Researcher: The target is the S4 domain-containing protein YaaA from the Terrabacteria group, possibly just one domain of it.

Target sequence: MKITTPYITLQQLLKLEGIVSSGGIVKAFLLEEKVYVNQERETRRGRKLYPGDHVTYDEYDLWIEAEEQHES

Starting antibody Fv, numbered sequentially along each chain: VH: QVQLQESGPGLVKPSETLSVTCTVSGGSKITRFRSYGWIRQPPGKGLEWIGSIINGETTYYNPSLKSRVTISVDTSKNQFSLKLSSVTAADTAVYYCARIRFAFLSIGYSGEGYYFEHWGQGTLVTVSS VL: DIQMTQSPSTLSASVGDSVTITCRASQSISSLLAWYQQKPGKAPKLLIYKASTLRSGVPSRFSGSGSGTEFTLTISSLQPDDFATYYCQQAYSPTATFGQGTKLEIK

The two are predicted to dock like this:
């Protein structure tokens, strides 16, 4: 997933990928389903995800990337 | 990965109830976080959405069918089912089950729509006297 | 109900051609549109969602565009495997609706 912000939260990722129907169920989802960030189980919906972070869940294998307009 | 497979009667008599079951396998289980739909296709014709069950609870039905349609879930069997009552020859179709992916545009979007990301192979049900 | 209208109903083309299929919605659906491919005897396959986002594994010769009420699916440099029926579907409403389909046939 490409992001234009410095980070997104795990809750935002799950919604944007269409994995969850709403933000209201995300806390329960993370407690009952096995979501991994950088190969470690994550249960915090507010976990910040930066470019280079890796999220896996079920068939989803997601890398966070900066949507860069090359300033360097 | 996730697999969906329809199981149906093959043949149903007019005025009876058509029943099709979808079994979910391949490491994915029916949970209160997963959502599914039923779509049918009469031979040689297009796709018609029948109904969906969202998070195992909320159902939406095609308005043209809603008086005859029921969708239910059995989480203990990893199955969800479609029943269509009072069938006629017009209900002859291939019946597909599918897993839903929710449709979002951006952070803060609050829509209720979805796509059908994974489909079963389909099962033909013929309504014949 | 949101009605989805595809055009053309049938399209003939040759390997190597580029083709465009159009889908119109009866009201604005933002960019919440999917495209599906179906081959005879097979289930539909999701190709494109959010009007223009290719699903993983879909060849880059497929592209989608549009927003509001008008959407297009373009297939560049047609391959034999691309001759199939294509459906659009609005994902704006929980009462999903499909276009009637476009059959892409070999000329």

Modeller: All structures and outcomes here come from comparing computed predictions, and none is measured.

Researcher: Does changing VH phenylalanine 33 to tryptophan, serine 106 to aspartate and glutamate 117 to phenylalanine improve binding?

Modeller: No, predicted binding is far worse. In CDR-H1, Trp33 keeps phenylalanine's contacts with target Ile25, Ala28, Phe29, Glu32 and Glu33, adding a hydrogen bond to Glu32. Asp106 still only grazes target Leu16. However, Phe117 cannot make glutamate's hydrogen bond to target Tyr60, and VH Asn55 and Arg101 also lose hydrogen bonds, which may outweigh the gain.

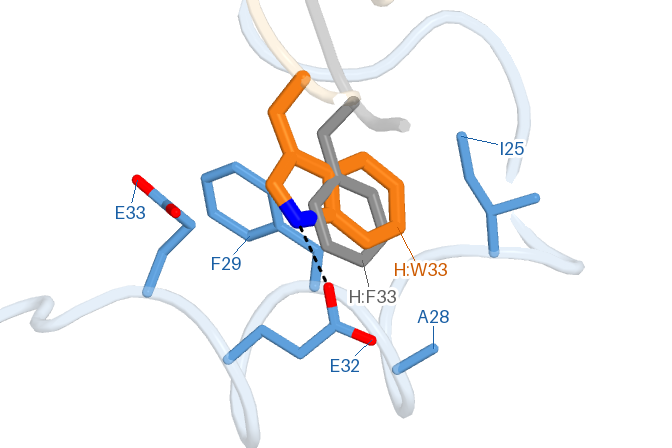
VH phenylalanine 33 to tryptophan beside target Ile25, Phe29 and Glu32, with the old side chain gray, the new orange and target residues blue. These views use one predicted model apiece and draw its polar contacts as dashes; only those that persist from model to model count as bonds in the text.

Researcher: Would VH phenylalanine 33 to methionine, arginine 34 to leucine and isoleucine 107 to alanine tighten or loosen the grip?

Modeller: Loosen it greatly, by prediction. Met33 keeps most of the ring's contacts, but uncharged Leu34 forfeits the salt bridge to target Asp58. Ala107 seems too short to reach target Gln12 and Leu16 as isoleucine does.

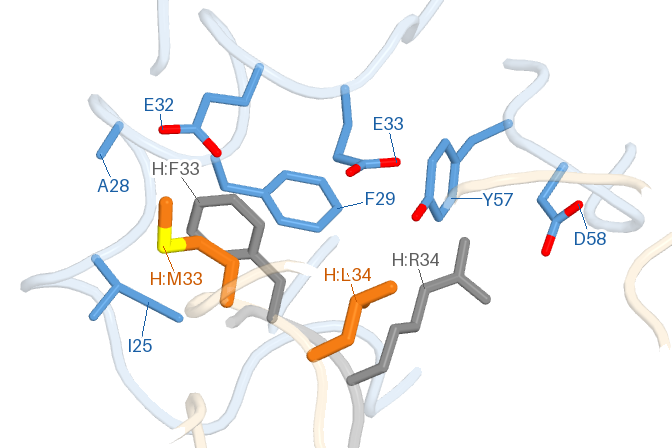
VH phenylalanine 33 to methionine and arginine 34 to leucine, with target Phe29, Tyr57 and Asp58.

Researcher: Judge VH phenylalanine 33 to asparagine, arginine 34 to proline and phenylalanine 102 to valine: does binding drop?

Modeller: Yes, it is expected to drop, and the antibody sits differently. Both CDR-H1 positions lose their hold. In CDR-H3, Phe102 lies against target Gly18, Val20 and Ser21 with a backbone hydrogen bond to Gly18, whereas Val102 merely brushes Gly18.

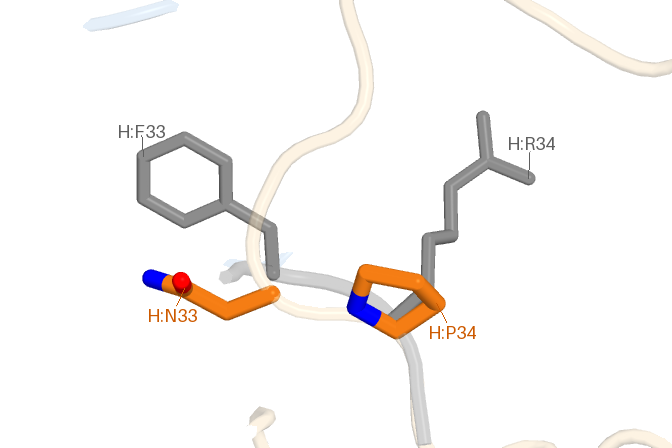
VH phenylalanine 33 to asparagine and arginine 34 to proline, with the old binder laid onto the new pose.

Researcher: Does VH serine 28 to threonine, with asparagine 55 to tyrosine and phenylalanine 104 to glutamine, strengthen binding?

Modeller: No, modelled binding gets much weaker, with no reliable placement. Originally Ser28 skims target Asp58, Asn55 in CDR-H2 hydrogen-bonds to Ser21, and Phe104 rests against Lys15, Gly18 and Ser21. Losing a compact polar group and a ring could both matter.

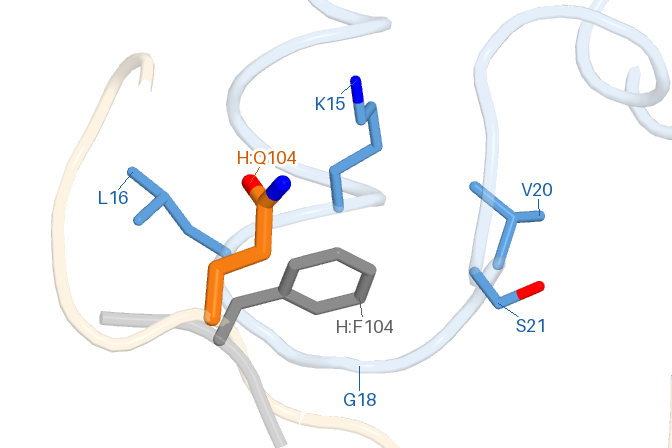
VH phenylalanine 104 to glutamine, with target Lys15, Gly18 and Ser21.

Researcher: I'd welcome your opinion on whether VH arginine 32 to methionine, phenylalanine 104 to methionine and serine 106 to glycine push affinity up or down.

Modeller: Far down, in the prediction, and the new contacts are too uncertain to read. Methionine cannot replace Arg32's salt bridge to target Glu32 or Phe104's flat surface, while glycine may loosen CDR-H3.

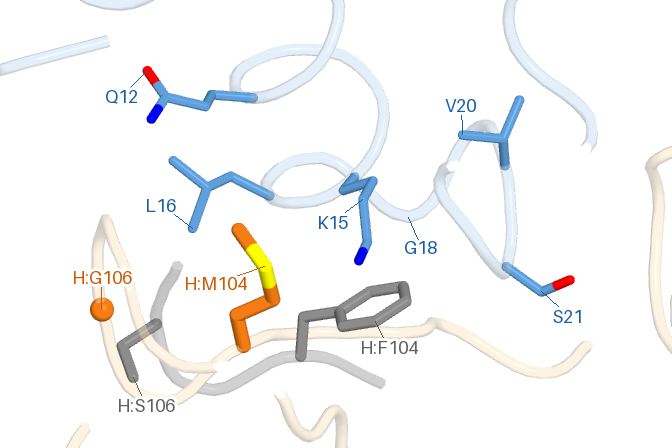
VH phenylalanine 104 to methionine and serine 106 to glycine, near target Lys15 and Leu16.

Researcher: Would VH phenylalanine 33 to isoleucine, phenylalanine 102 to leucine and phenylalanine 104 to arginine hurt the grip?

Modeller: Yes, they weaken predicted binding and shift the pose. Ile33 leaves the target helix, and Leu102 loses the backbone bond to target Gly18. Arg104 finds target Leu16 through packing and a backbone bond, apparently too little to compensate.

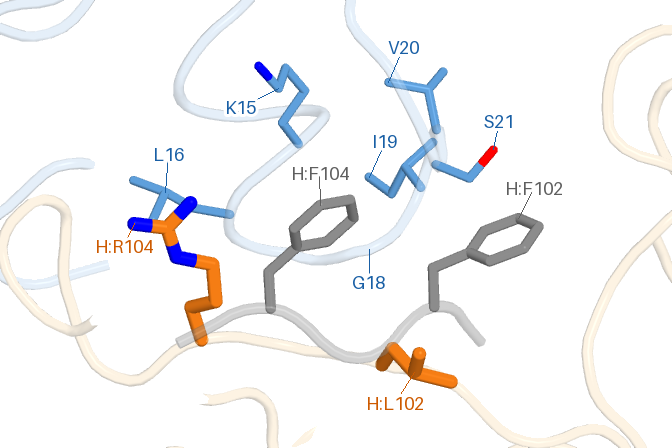
VH phenylalanine 102 to leucine and phenylalanine 104 to arginine, with target Leu16, Gly18 and Ser21.

Researcher: Do VH phenylalanine 33 to leucine, arginine 101 to glutamate and phenylalanine 104 to leucine improve binding?

Modeller: No, computed binding is far worse, without a trustworthy arrangement. Arg101 forms a salt bridge with target Glu17 and hydrogen-bonds to its backbone. Glutamate would probably be repelled there, though the lost rings may contribute too.

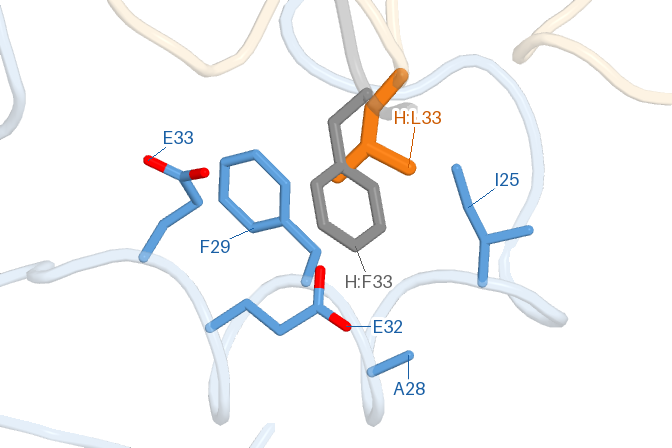
VH phenylalanine 33 to leucine, beside target Ile25, Ala28 and Phe29.

Researcher: Would VH arginine 101 to leucine, phenylalanine 102 to tyrosine and phenylalanine 104 to tyrosine tighten or loosen the grip?

Modeller: The prediction is much looser, with the docking unresolved. The tyrosines preserve the rings but add hydroxyls that need accommodating, and leucine offers target Glu17 neither charge nor side-chain hydrogen bonds.

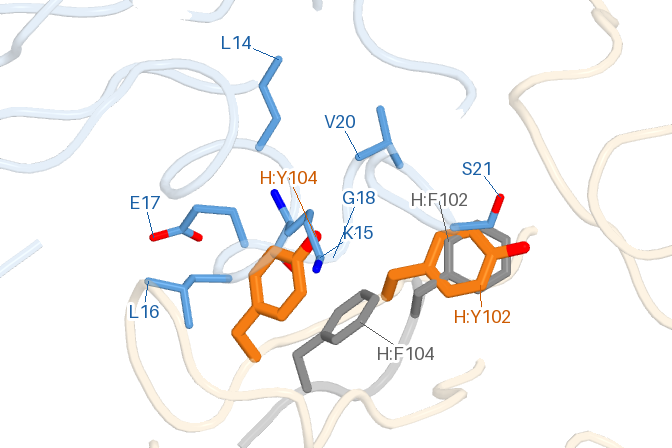
VH phenylalanines 102 and 104 to tyrosine, laid onto the earlier pose near target Lys15, Gly18 and Ser21.

Researcher: Judge VH arginine 99 to aspartate with VL tyrosine 49 to methionine: does binding drop?

Modeller: No, predicted binding climbs, making this candidate the working design. The contacts don't explain it well. Asp99 gives up salt bridges to target Asp58 and Glu59 and sits near Glu59's like charge. VH Val2 gains contact with Glu59 while VH His118 loses its hydrogen bond there. Framework position VL 49 has no lasting target contact either way.

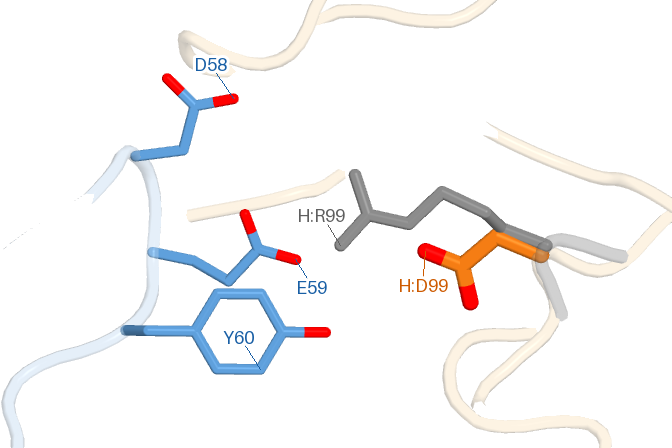
VH arginine 99 to aspartate, with target Asp58, Glu59 and Tyr60.

Researcher: Do VH arginine 101 to glycine and phenylalanine 102 to tryptophan strengthen binding?

Modeller: No, it is expected to be much weaker, and no dependable complex emerges. Glycine removes the side chain that engages target Glu17, and tryptophan may be too bulky beside Gly18.

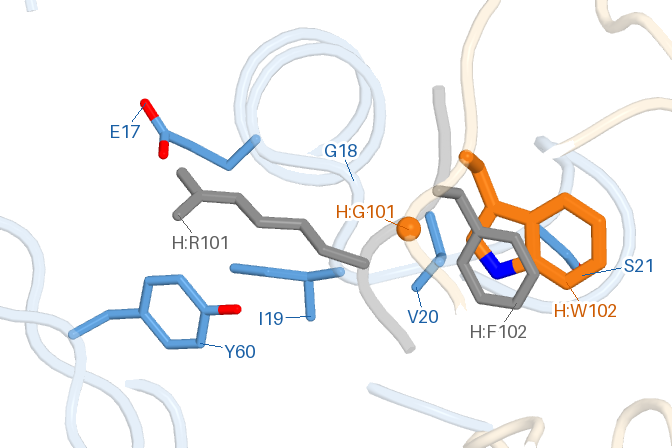
VH arginine 101 to glycine and phenylalanine 102 to tryptophan, with target Glu17, Gly18 and Val20.

Researcher: Do VH aspartate 99 to arginine and glycine 111 to asparagine push affinity up or down?

Modeller: Down, as modelled. Arg99 replaces the like-charge pairing with a salt bridge to target Glu59 and hydrogen-bonds to Tyr60. But VH Arg101 loses its bridge to target Glu17, possibly cancelling the benefit, and Asn111, like glycine, stays off the target.

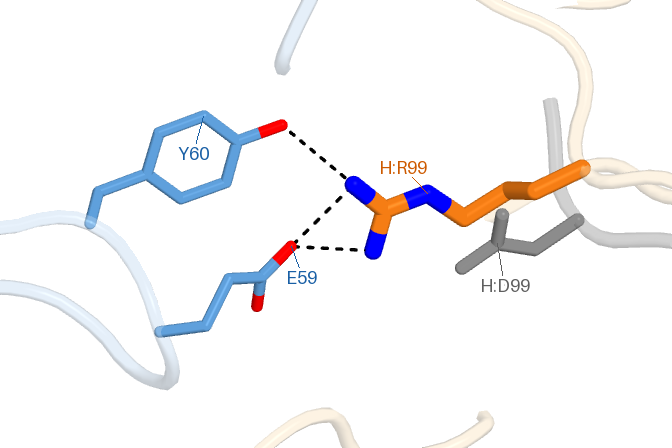
VH aspartate 99 to arginine, with target Glu59 and Tyr60.

Researcher: Would VH serine 35 to glycine, together with aspartate 99 to arginine and glycine 111 to asparagine, hurt the grip?

Modeller: No, the predicted grip improves, and this becomes the working design. Arg99 bridges to target Asp58 and Glu59. Asn111 now hydrogen-bonds to the backbone of target Lys15, Val20 and Ser21, although VH Ile107 leaves Gln12 and Leu16. Only Gly35 separates this candidate from the previous one. Position 35 has no steady target contact, so removing its side chain probably helps indirectly, perhaps letting CDR-H3 settle differently.

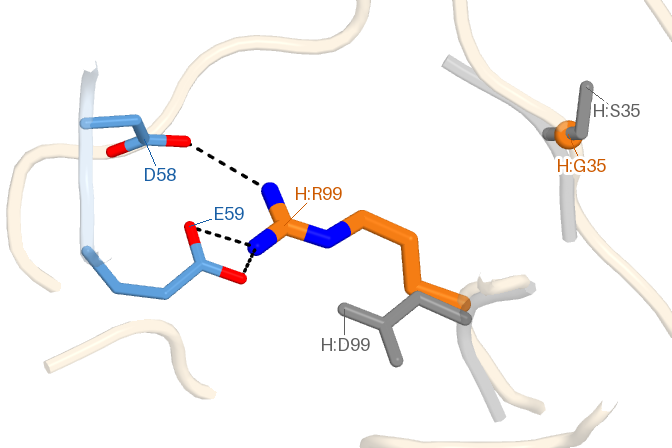
VH aspartate 99 to arginine and serine 35 to glycine, with target Asp58 and Glu59.

Researcher: Do VH tyrosine 109 to serine, VH glutamate 112 to valine and VL proline 94 to tyrosine improve binding?

Modeller: No, predicted binding is worse. Ser109 keeps the backbone hydrogen bond to target Lys15, and the other positions remain off the interface. Some contacts even appear elsewhere, so the contacts leave this decline unexplained.

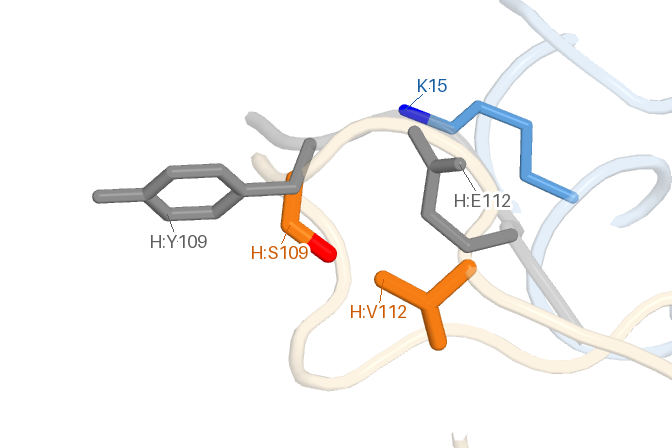
VH tyrosine 109 to serine and glutamate 112 to valine, with target Lys15.

Researcher: Would VH phenylalanine 102 to proline and asparagine 111 to glycine tighten or loosen the grip?

Modeller: Loosen it sharply, the prediction says. Proline has no backbone NH to donate, and the hydrogen bond to target Gly18 disappears along with the Val20 contact. Gly111 abandons asparagine's whole network. VH Ile107 returns to target Gln12 and Leu16, seemingly a poor exchange.

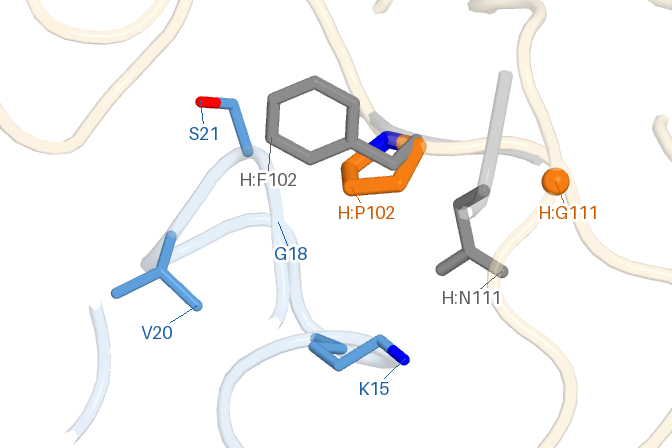
VH phenylalanine 102 to proline and asparagine 111 to glycine near target Lys15, Gly18 and Ser21, with the old binder laid onto the new pose.

Researcher: Judge VH serine 106 to isoleucine with serine 110 to glycine: does binding drop?

Modeller: Yes, computed binding drops. Position 106 trades a faint contact with target Lys15 for one with Leu16, and Gly110 loses serine's light touch on Lys15, Ser21 and Ser22. Such small changes explain little, though these serines might support the loop's shape.

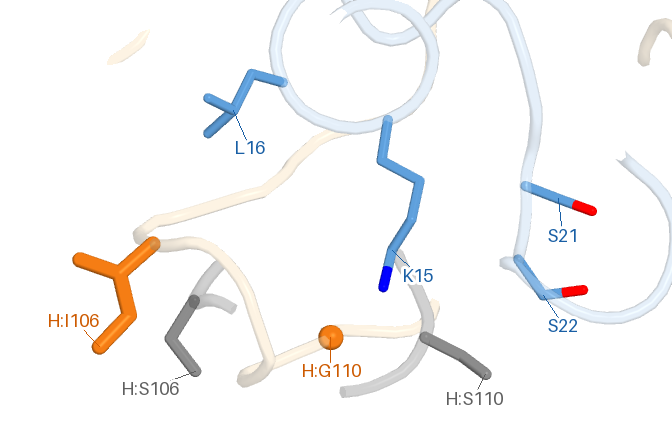
VH serine 110 to glycine and serine 106 to isoleucine, with target Lys15, Leu16, Ser21 and Ser22.

Researcher: Do VH phenylalanine 33 to tyrosine and phenylalanine 102 to tyrosine strengthen binding?

Modeller: No, predicted binding gets weaker, despite similar contacts. Tyr33 gains a hydrogen bond to target Glu32 but loses Glu33, while Tyr102 keeps its contacts and adds target Ile19. Partly burying a hydroxyl may cost more than it returns at one or both sites.

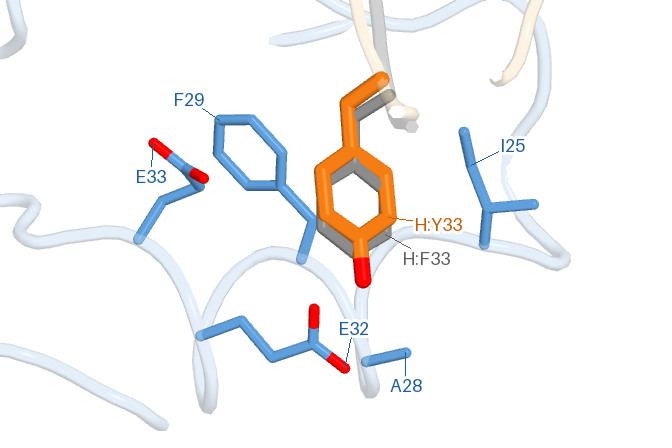
VH phenylalanine 33 to tyrosine, beside target Phe29, Glu32 and Glu33.

Researcher: Do VH glycine 56 to leucine, VH tyrosine 109 to serine and VL threonine 95 to valine push affinity up or down?

Modeller: Up, by prediction, so this becomes the working design. Leu56 and Val95 stay clear of the target, and Ser109 retains its backbone bond to target Lys15. The backbones of VH Ser106 and Ile107 now bond to Lys15 too, which may outweigh lost contacts with target Asp58 and Glu59. No single substitution earns the credit, and Ser109 also appears in a weaker candidate.

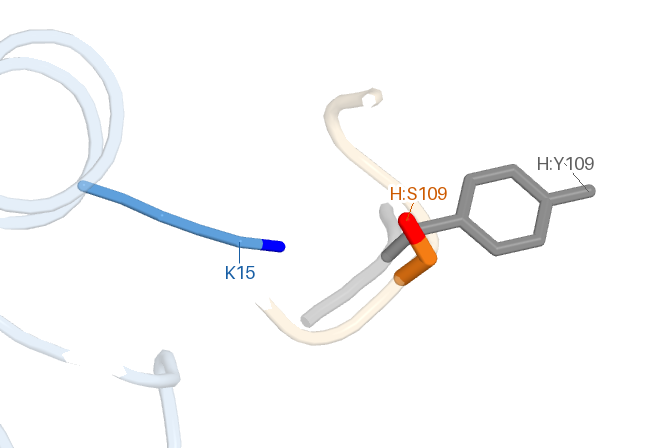
VH tyrosine 109 to serine, with target Lys15.

Researcher: Would VH arginine 101 to histidine, serine 109 to glutamate and asparagine 111 to glutamine hurt the grip?

Modeller: Yes, modelled binding weakens greatly. His101 keeps the hydrogen bond to target Glu17's backbone but loses the salt bridge. Glu109 loses the Lys15 bond despite its complementary charge. Gln111 makes none of asparagine's contacts, suggesting that side-chain length matters there.

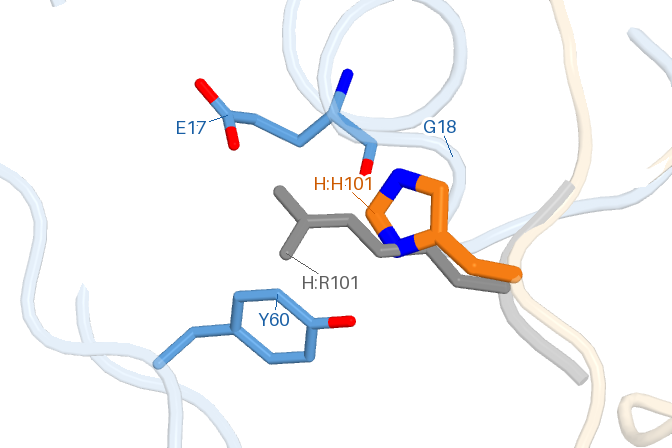
VH arginine 101 to histidine, with target Glu17, Gly18 and Tyr60.

Researcher: Which design comes out best overall?

Modeller: The working design carrying VH Gly35, Leu56, Ser109 and Asn111 with VL Met49 and Val95, and with VH Arg99 restored. Its interface is confidently modelled, and its predicted binding is far better than the start's.

Final sequences: VH: QVQLQESGPGLVKPSETLSVTCTVSGGSKITRFRGYGWIRQPPGKGLEWIGSIINLETTYYNPSLKSRVTISVDTSKNQFSLKLSSVTAADTAVYYCARIRFAFLSIGSSNEGYYFEHWGQGTLVTVSS VL: DIQMTQSPSTLSASVGDSVTITCRASQSISSLLAWYQQKPGKAPKLLIMKASTLRSGVPSRFSGSGSGTEFTLTISSLQPDDFATYYCQQAYSPVATFGQGTKLEIK

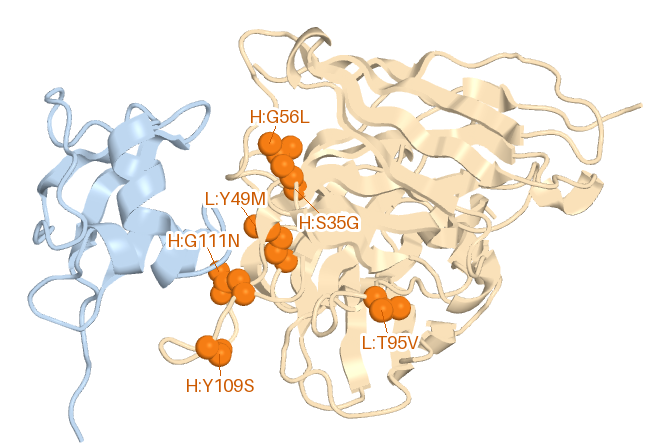
The final complex, with the target pale blue, the binder pale orange and side chains differing from the start as orange spheres.

Researcher: What does this target want from a binder?

Modeller: The predictions favor an interface carried by VH. Phenylalanine suits position 33 against the target's Ile25 to Phe29 helix, 102 beside Gly18, and 104 by Lys15 and Leu16. Arginines at VH 32, 34 and 101 meet target Glu32, Asp58 and Glu17. VH Arg99 pairs with Asp58 and Glu59, although one improved candidate does without it.

They also favor hydrogen bonds: VH Asn55 to target Ser21, VH Glu117 to Tyr60, VH His118 to Glu59, and the CDR-H3 backbone around Lys15. Asparagine at VH 111 engages the target backbone when accompanied by VH Gly35.

The predictions argue against replacing those phenylalanines, even with other aromatics, removing the charge at VH 101, or shortening or lengthening VH Asn111. Because the substitutions come in groups, these preferences are inferences from recurring patterns.